Stepwise changes to a nanobody designed against minor tail protein

Target, minor tail protein: MAVGMTAYLANKLLDHVFRNVAYTPPAVVYFRPHIGDPGALGTANGSANTTRYAMSFGVAGASTAGQIALTNFPEHTLNATETITHGSIWDAASGGNCLITGQATVSKGGVSGDIIRLASDIVGITPIAA

Starting nanobody (VHH), numbered sequentially along the chain: EVQLVESGGGLVQPGRSLTLSCAASGFTVYDYMMGWYRQAPGKQRELVAAIQYDVIEYADSVKGRFTISRDNAKNSIYLQMNSLRPEDTALYYCARNNGFDDDDDYDYWGQGTQVTVSS

The predicted pose of the binder on its target:
């Protein structure tokens, strides 16, 4: 149903900023493709190929304040007849914590052996102060 | 040292209930994504239920029948399994997903507790 920042990431940021609790940034964050809403923990509706793909991002706010954009184009090989509709972003290549879930603007599907490329991804926290 | 100890498995008839327990030591369960996984003979291990903070997810096959819960004072998680079916027969594992901030490179698993549902 709803996609966005997970409770885990939200709590880490709040503790970091307001309670002086250290939060070590992941060296790399990873994208996992999904065939439906990943759920609040990112654990639902994963693609049959369980590979997560390293993501690279540009500088936050480079184009739009409060946004950060993907700068690489991971390729996902389908291991079944599937349509990729959602994704999740994790702090580890396996296990770990889900940070963000998102819905694809355009779903892409195929059969086993087909390759789906992640062409863009923008993550944001909306600045409200004027 | 991280340890996870499952208990509560057994042989039950279809339609009955069981409660699995997982006692954790060496870390605080509230701070991690914790889960119950199961593996039937000849099948891959699958996630049954997960909890992190007060956020919970279930596999579709158990939604409405199984309930995961956590007792922070006992540093334990539980799986209440109602309306059990023969298809729920499996070895059930408690697991902690390893986060980036942890020194270890792998998830922690218990030894498992067997649940058998048959007439």
């Amino acid at each position: 149903m709803a996609v966005g920042m997970t409770a885990y990431l939200a709590n880490k940021l709040l503790d970091h900023v307001f309670r002086n609790v250290a939060y070590t940034p992941p060296a790399v964050v990873y994208f996992r493709p999904h065939i439906g809403d990943p759920g609040a923990l990112g654990t639902a509706n994963g693609s049959a190929n369980t590979t997560r793909y390293a993501m690279s991002f540009g500088v936050a706010g480079a184009s739009t304040a409060g946004q950060i954009a993907l700068t690489n184009f991971p390729e996902h090989t389908l291991n079944a007849t599937e349509t990729i509709t959602h994704g999740s972003i994790w702090d580890a290549a396996s296990g770990g914590n889900c940070l963000i879930t998102g819905q694809a603007t355009v779903s892409k599907g195929g059969v086993s052996g087909d390759i789906i490329r992640l062409a863009s991804d923008i993550v944001g926290i909306t600045p409200i102060a004027a | 040292e991280v340890q996870l100890v499952e208990s509560g498995g057994g042989l039950v008839q279809p339609g009955r209930s069981l409660t699995l327990s997982c006692a954790a030591s060496g870390f605080t369960v509230y701070d991690y994504m914790m889960g119950w996984y199961r593996q039937a003979p000849g099948k891959q291990r699958e996630l049954v239920a997960a909890i992190q903070y007060d956020v919970i997810e279930y596999a579709d096959s158990v939604k409405g029948r199984f309930t995961i819960s956590r007792d922070n004072a006992k540093n334990s998680i539980y799986l209440q399994m109602n309306s059990l079916r023969p298809e729920d027969t499996a070895l059930y594992y408690c697991a902690r997903n390893n986060g980036f901030d942890d020194d270890d490179d792998y998830d922690y698993w218990g030894q498992g507790t067997q649940v058998t549902v048959s007439s």

All structures and effects on binding described here are computed predictions, not laboratory measurements.

Step 1. The binder is modified through Y53M and V55A, and its predicted affinity for the target falls sharply. In the starting design, these CDR2 residues cover separate patches: Y53 lies against target helix residues A7, Y8 and N11, and V55 against target loop residues A40 and L41. The variant cannot be placed reliably on the target, so its contacts are unknown. Losing the aromatic ring, trimming the valine or both could be responsible. The starting sequence remains the working design.

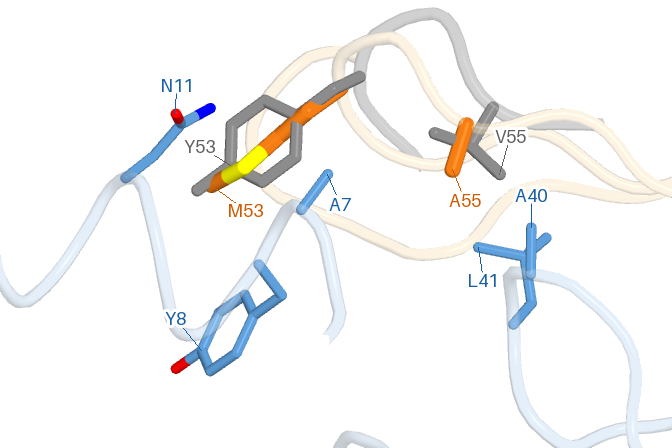
Binder changes Y53M and V55A, with old side chains in gray and new ones in orange, beside target A7, Y8, N11, A40 and L41 in blue. Throughout, dashed lines are the polar contacts of just the one model drawn; the text counts only contacts that most of the models share.

Step 2. The I56V mutant is classified as roughly neutral for predicted affinity. This CDR2 residue only grazes target L41, whether it is isoleucine or valine. Removing a methyl group from such a marginal contact probably changes little of the buried surface. The change is not carried forward.

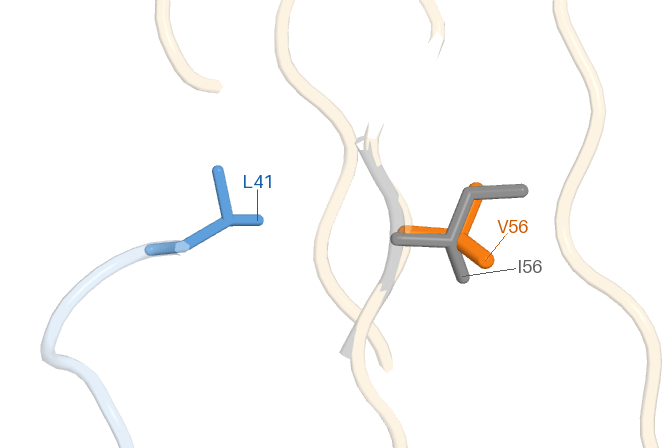
Binder change I56V beside target L41.

Step 3. Against the working design, Y53F with E57N likely loses on predicted binding, and by a wide margin. Binder E57, in CDR2, rests against target G39 and L41 and hydrogen-bonds to the backbone of target A40. Asparagine shortens this side chain and removes its charge, while phenylalanine keeps the ring at position 53 but drops the hydroxyl. No dependable bound structure emerges to show which loss matters, and neither change is kept.

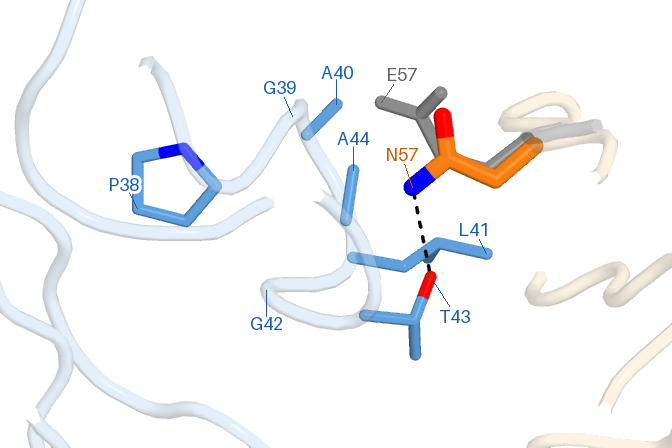
Binder change E57N beside the target loop from P38 to A44.

Step 4. With A50K and D101P, the binder's computed affinity drops steeply. Both original residues are peripheral: A50 in CDR2 brushes target L41, and D101 in CDR3 brushes target K12 and T24. These light contacts do not explain the result, and the variant's placement is uncertain. A long, charged lysine may not fit where alanine sits, or proline may distort CDR3. The working design is unchanged.

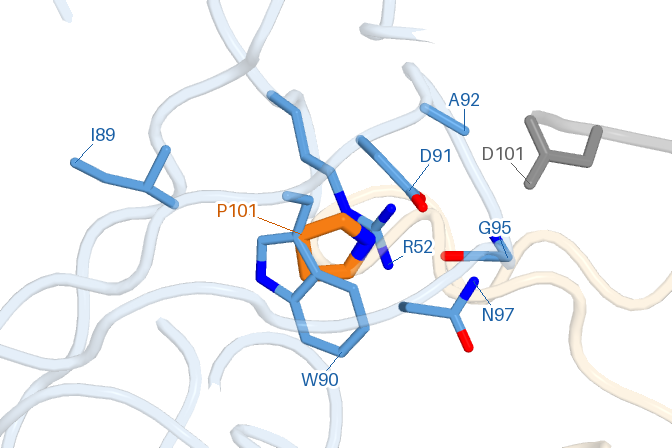
Binder change D101P, laid onto the earlier design's pose, with target residues including W90, D91, G95 and N97.

Step 5. The mutant carrying Y53W and F100Y is classified as strongly affinity-reducing in the prediction. In the working design, F100 of CDR3 nestles against target T24, P25, P26 and D91. Tyrosine adds a hydroxyl there, while tryptophan brings a bulkier ring to the position facing the target helix. The variant has no trustworthy modelled complex, and this step alone cannot separate the changes. Both are set aside.

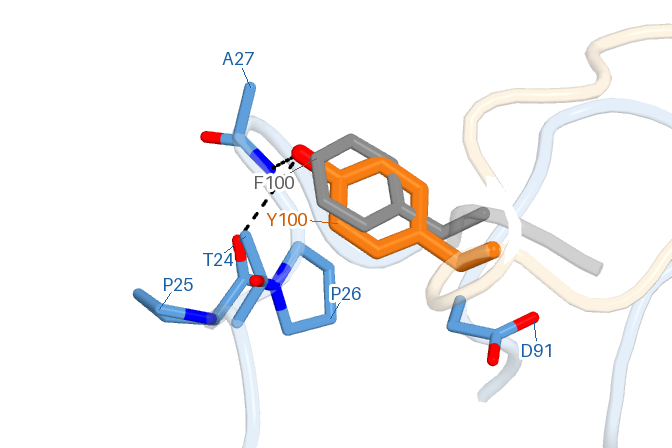
Binder change F100Y with target T24, P25, P26, A27 and D91.

Step 6. Against the working design, I51L with F100Y likely ties on modelled binding. Binder residue 51, in CDR2, stays at the fringe of target L41. Binder Y100 keeps the phenylalanine's contacts and adds a hydrogen bond to the backbone of target T24, with no clear net benefit. Since tyrosine is tolerated here, Y53W is the more probable cause of the loss in step 5. The pair is not adopted.

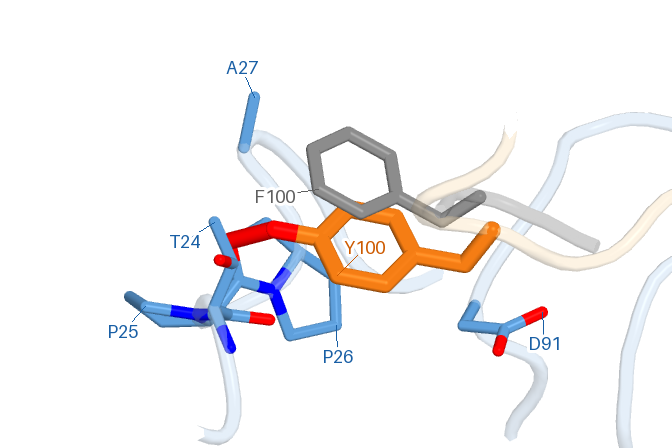
Binder change F100Y beside the target stretch from T24 to A27 and target D91.

Step 7. The binder is altered through Q52I and E57L, and its expected affinity falls a long way. Binder Q52, in CDR2, leans on target Y8 and hydrogen-bonds to target N97, while binder E57 bonds to the backbone of target A40. Hydrocarbon side chains can make neither bond and might leave polar target groups without partners. This remains an inference, as the variant settles into no reliable position. The starting sequence is retained.

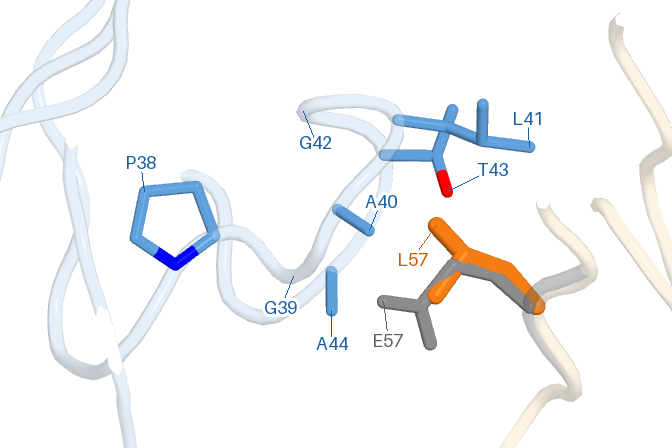
Binder change E57L, laid onto the earlier design's pose, with target residues P38 to A44.

Step 8. The E57D and F100Y mutant is predicted to be affinity-enhancing. Binder D57 keeps the glutamate's contacts with target G39, A40 and L41, and adds hydrogen bonds to the backbone of target L41 and T43 and to the T43 side chain. The shorter side chain appears to place its carboxylate where the loop's donors converge. Binder Y100 again bonds to the backbone of target T24 and now also reaches target Y23. The tie in step 6 points toward E57D as the main contributor, although it is not tested alone. This variant becomes the working design.

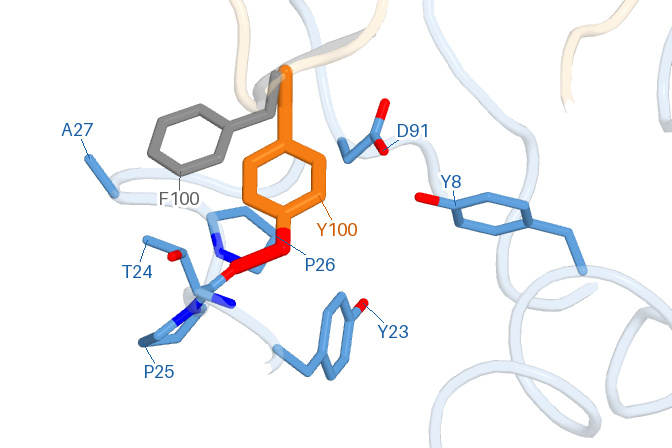
Binder change F100Y with target Y8, Y23 to A27, and D91.

Step 9. Set against the working design, N97T with Y100R likely loses on predicted binding. Binder N97, in CDR3, lies along target G95 and G96 and hydrogen-bonds to the G96 backbone, whereas threonine here hardly reaches either glycine. Binder R100 preserves the bond to the backbone of target T24 and contact with target D91, but gives up the ring's packing along target Y23 to P26. Either loss of surface contact could account for the decline, and neither change is kept.

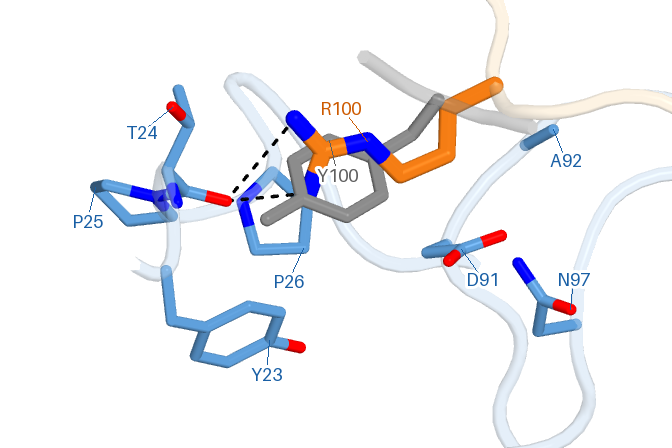
Binder change Y100R with target Y23 to P26, D91, A92 and N97.

Step 10. The binder is modified through D31I and Y100H, and its predicted affinity rises. Binder residue 31, in CDR1, has no persistent contact with the target in either form. Binder H100 sits against target Y23, P26 and D91, keeps the hydrogen bond to the backbone of target T24, and gains another to D91. Histidine plausibly suits this site because its flat ring also carries nitrogens that can reach polar partners. An indirect contribution from D31I cannot be excluded. Both changes enter the working design.

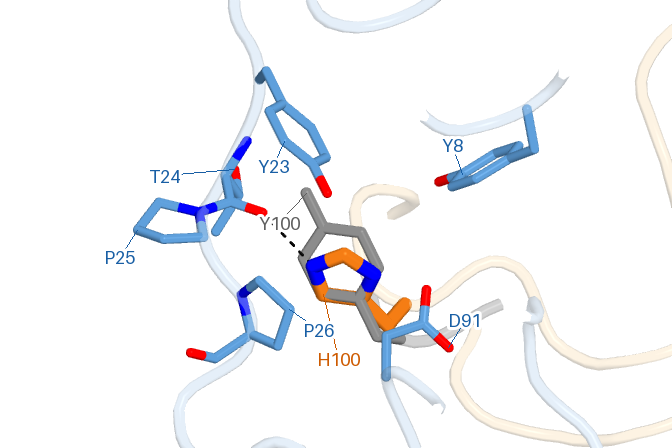
Binder change Y100H with target Y8, Y23 to P26, and D91.

Step 11. The mutant with I51L and Y53T is classified as greatly reducing computed affinity. Binder L51 only skims target L41, as isoleucine does. Binder T53 retains faint contact with target A7 and N11 and no longer covers target Y8. Elsewhere, binder N98 gains a hydrogen bond to the backbone of target S94, while binder D57 loses packing against target T43. Because I51L is tolerated in step 6, the likelier cause is that threonine is too small to cover the helix. The working design stands.

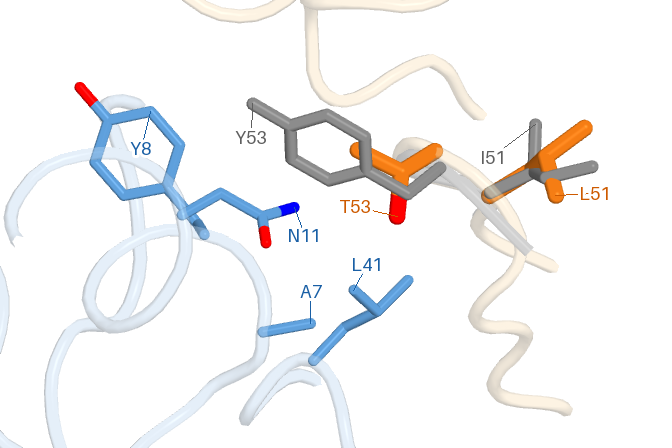
Binder changes Y53T and I51L with target A7, Y8, N11 and L41.

Step 12. Against the working design, D57E with H100L is expected to lose heavily on binding. Binder E57 still bonds to the backbone of target A40, but lacks the hydrogen bonds that aspartate makes to target L41, G42 and T43. Binder L100 touches target P26 and D91 without histidine's hydrogen bonds or its contact with target Y23. Binder Q52 also slips off target L41. Weakening both polar anchors at once probably explains the size of the drop. Neither change is retained.

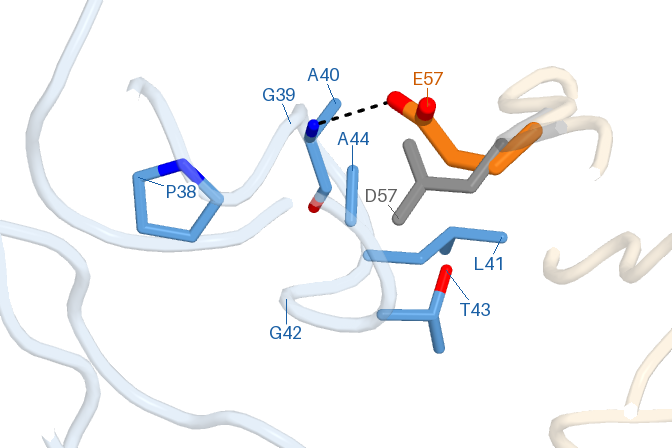
Binder change D57E beside the target loop from P38 to A44.

Step 13. When Y53M and N97T are introduced, the binder's modelled affinity falls sharply. Binder M53 reaches target Y8 and N11 but not A7. Binder T97 this time keeps contact with target G95 and the bond to the backbone of target G96, while binder D57 loses packing against target T43. A flexible methionine may be a poor substitute for tyrosine's broad ring, though N97T also appears in an earlier losing pair and may share the cost. The variant is dropped.

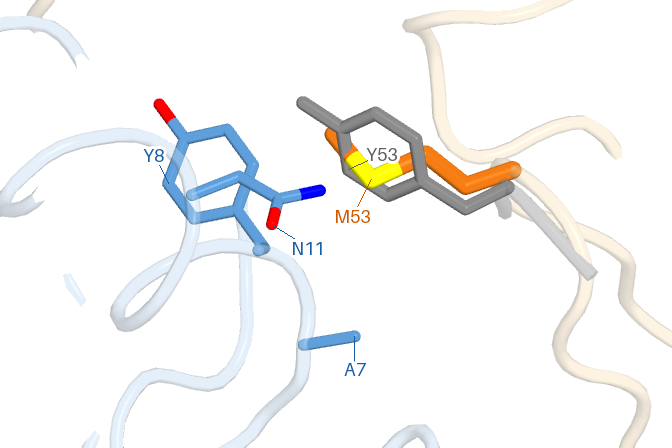
Binder change Y53M with target A7, Y8 and N11.

Step 14. The N97M mutant is classified as affinity-reducing in the prediction. Methionine makes only glancing contact with target G95 and G96, and the asparagine's hydrogen bond to the G96 backbone disappears. This single change shows that binder position 97 matters in its own right. Glycines offer mostly backbone, which probably suits a compact amide better than a long nonpolar chain. Asparagine stays in the working design.

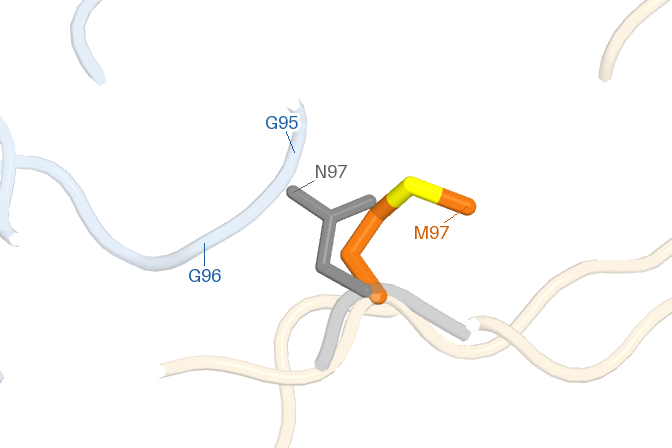
Binder change N97M with target G95 and G96.

Step 15. Compared with the working design, D57S with H100D likely loses on computed binding. Binder S57 keeps contact with target L41 and a hydrogen bond to target T43, but none of the bonds to that loop's backbone. Binder D100 forms a salt bridge with target K12 and still touches target Y23, yet gives up target T24, P26 and D91, perhaps because D91 carries the same charge. Binder Q52 again loses target L41. The salt bridge apparently cannot offset these losses, and the pair is not kept.

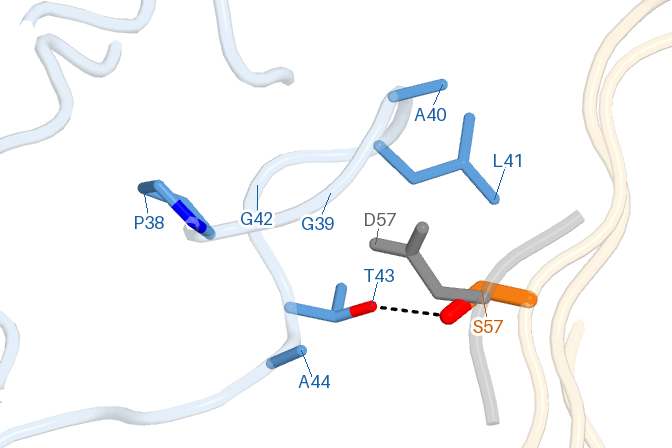
Binder change D57S with target residues P38 to A44.

Step 16. The binder is modified through D107F, and its predicted affinity for the target rises. Aspartate at this CDR3 position scarcely meets target G95 and G96, whereas phenylalanine lies against G95. The neighboring binder residue Y106 also gains contact with target S94. A flat ring can approach a glycine closely because no side chain is in the way, and it may help settle this end of CDR3 against the loop. D107F joins the working design.

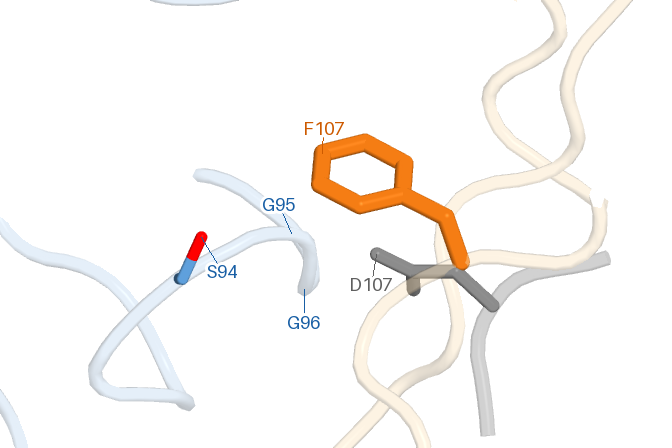
Binder change D107F with target S94, G95 and G96.

Step 17. The V55L and D101F mutant is predicted to be about affinity-neutral. Binder L55 covers target A40 and L41, as valine does. Binder F101 turns a marginal contact with target T24 into close packing, but binder H100 loses its own packing against that residue. The contact seems to pass between neighbors without a net gain. The working design keeps V55 and D101.

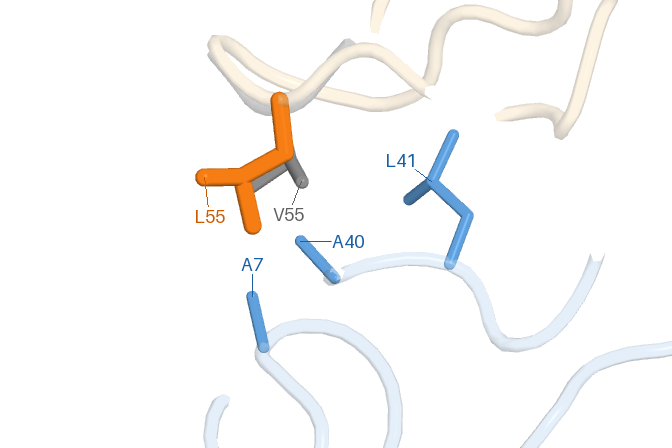
Binder change V55L with target A7, A40 and L41.

Step 18. Against the working design, N98V likely loses on predicted binding. This CDR3 residue hydrogen-bonds to target G96 from backbone to backbone, and valine preserves the bond. Binder H100 loses packing against target T24, but that also happens in the neutral step 17, so the contacts do not fully explain the result. The branched valine may favor a different loop shape from asparagine. The change is not kept.

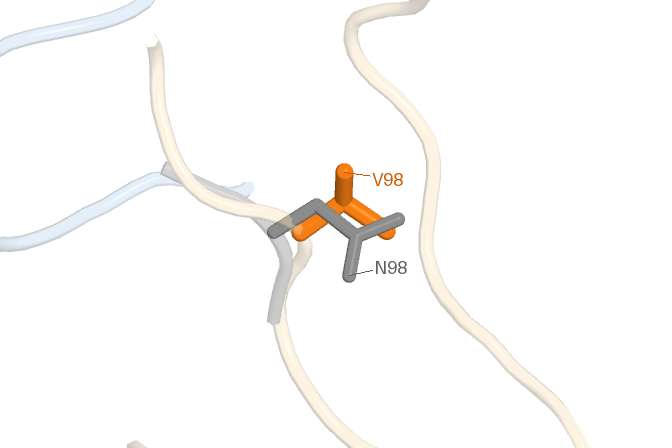
Close-up of binder change N98V.

The best design overall is the one from step 16. It carries D31I, E57D, F100H and D107F relative to the start, is predicted to bind far better, and has a confidently modelled interface.

Final nanobody: EVQLVESGGGLVQPGRSLTLSCAASGFTVYIYMMGWYRQAPGKQRELVAAIQYDVIDYADSVKGRFTISRDNAKNSIYLQMNSLRPEDTALYYCARNNGHDDDDDYFYWGQGTQVTVSS

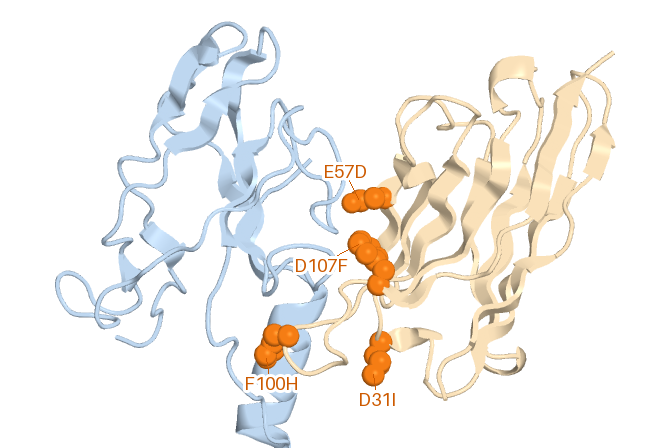
The final complex, with the target in pale blue, the binder in pale orange and the side chains that differ from the start as orange spheres.

For this target, the predictions favor compact polar side chains that pair with exposed loop backbone, supported by rings that cover the nearby surface. At binder position 57 they favor aspartate, which bonds along the target loop from A40 to T43 more fully than glutamate or serine. At position 100 they favor a ring beside target P26, with histidine also bonding to target T24 and D91. Along target A93 to G96, they favor asparagine at binder positions 97 and 98, together with the aromatic Y106 and F107.

Against the target helix, tyrosine is favored at binder position 53: every variant replacing it fares far worse, although each also carries another change. Binder Q52 links target Y8, L41 and N97, while the nonpolar binder residues M33, L47 and V55 cover the patch formed by target A40, L41, T43 and W90. Conservative changes appear tolerated at binder positions 51 and 56, as does leucine at 55.

The predictions disfavor aliphatic replacements for the polar residues at binder positions 52, 57, 97, 98 and 100, arginine or aspartate at 100, and the combination of lysine at 50 with proline at 101. Among these cautions, only those for positions 97 and 98 rest on single changes.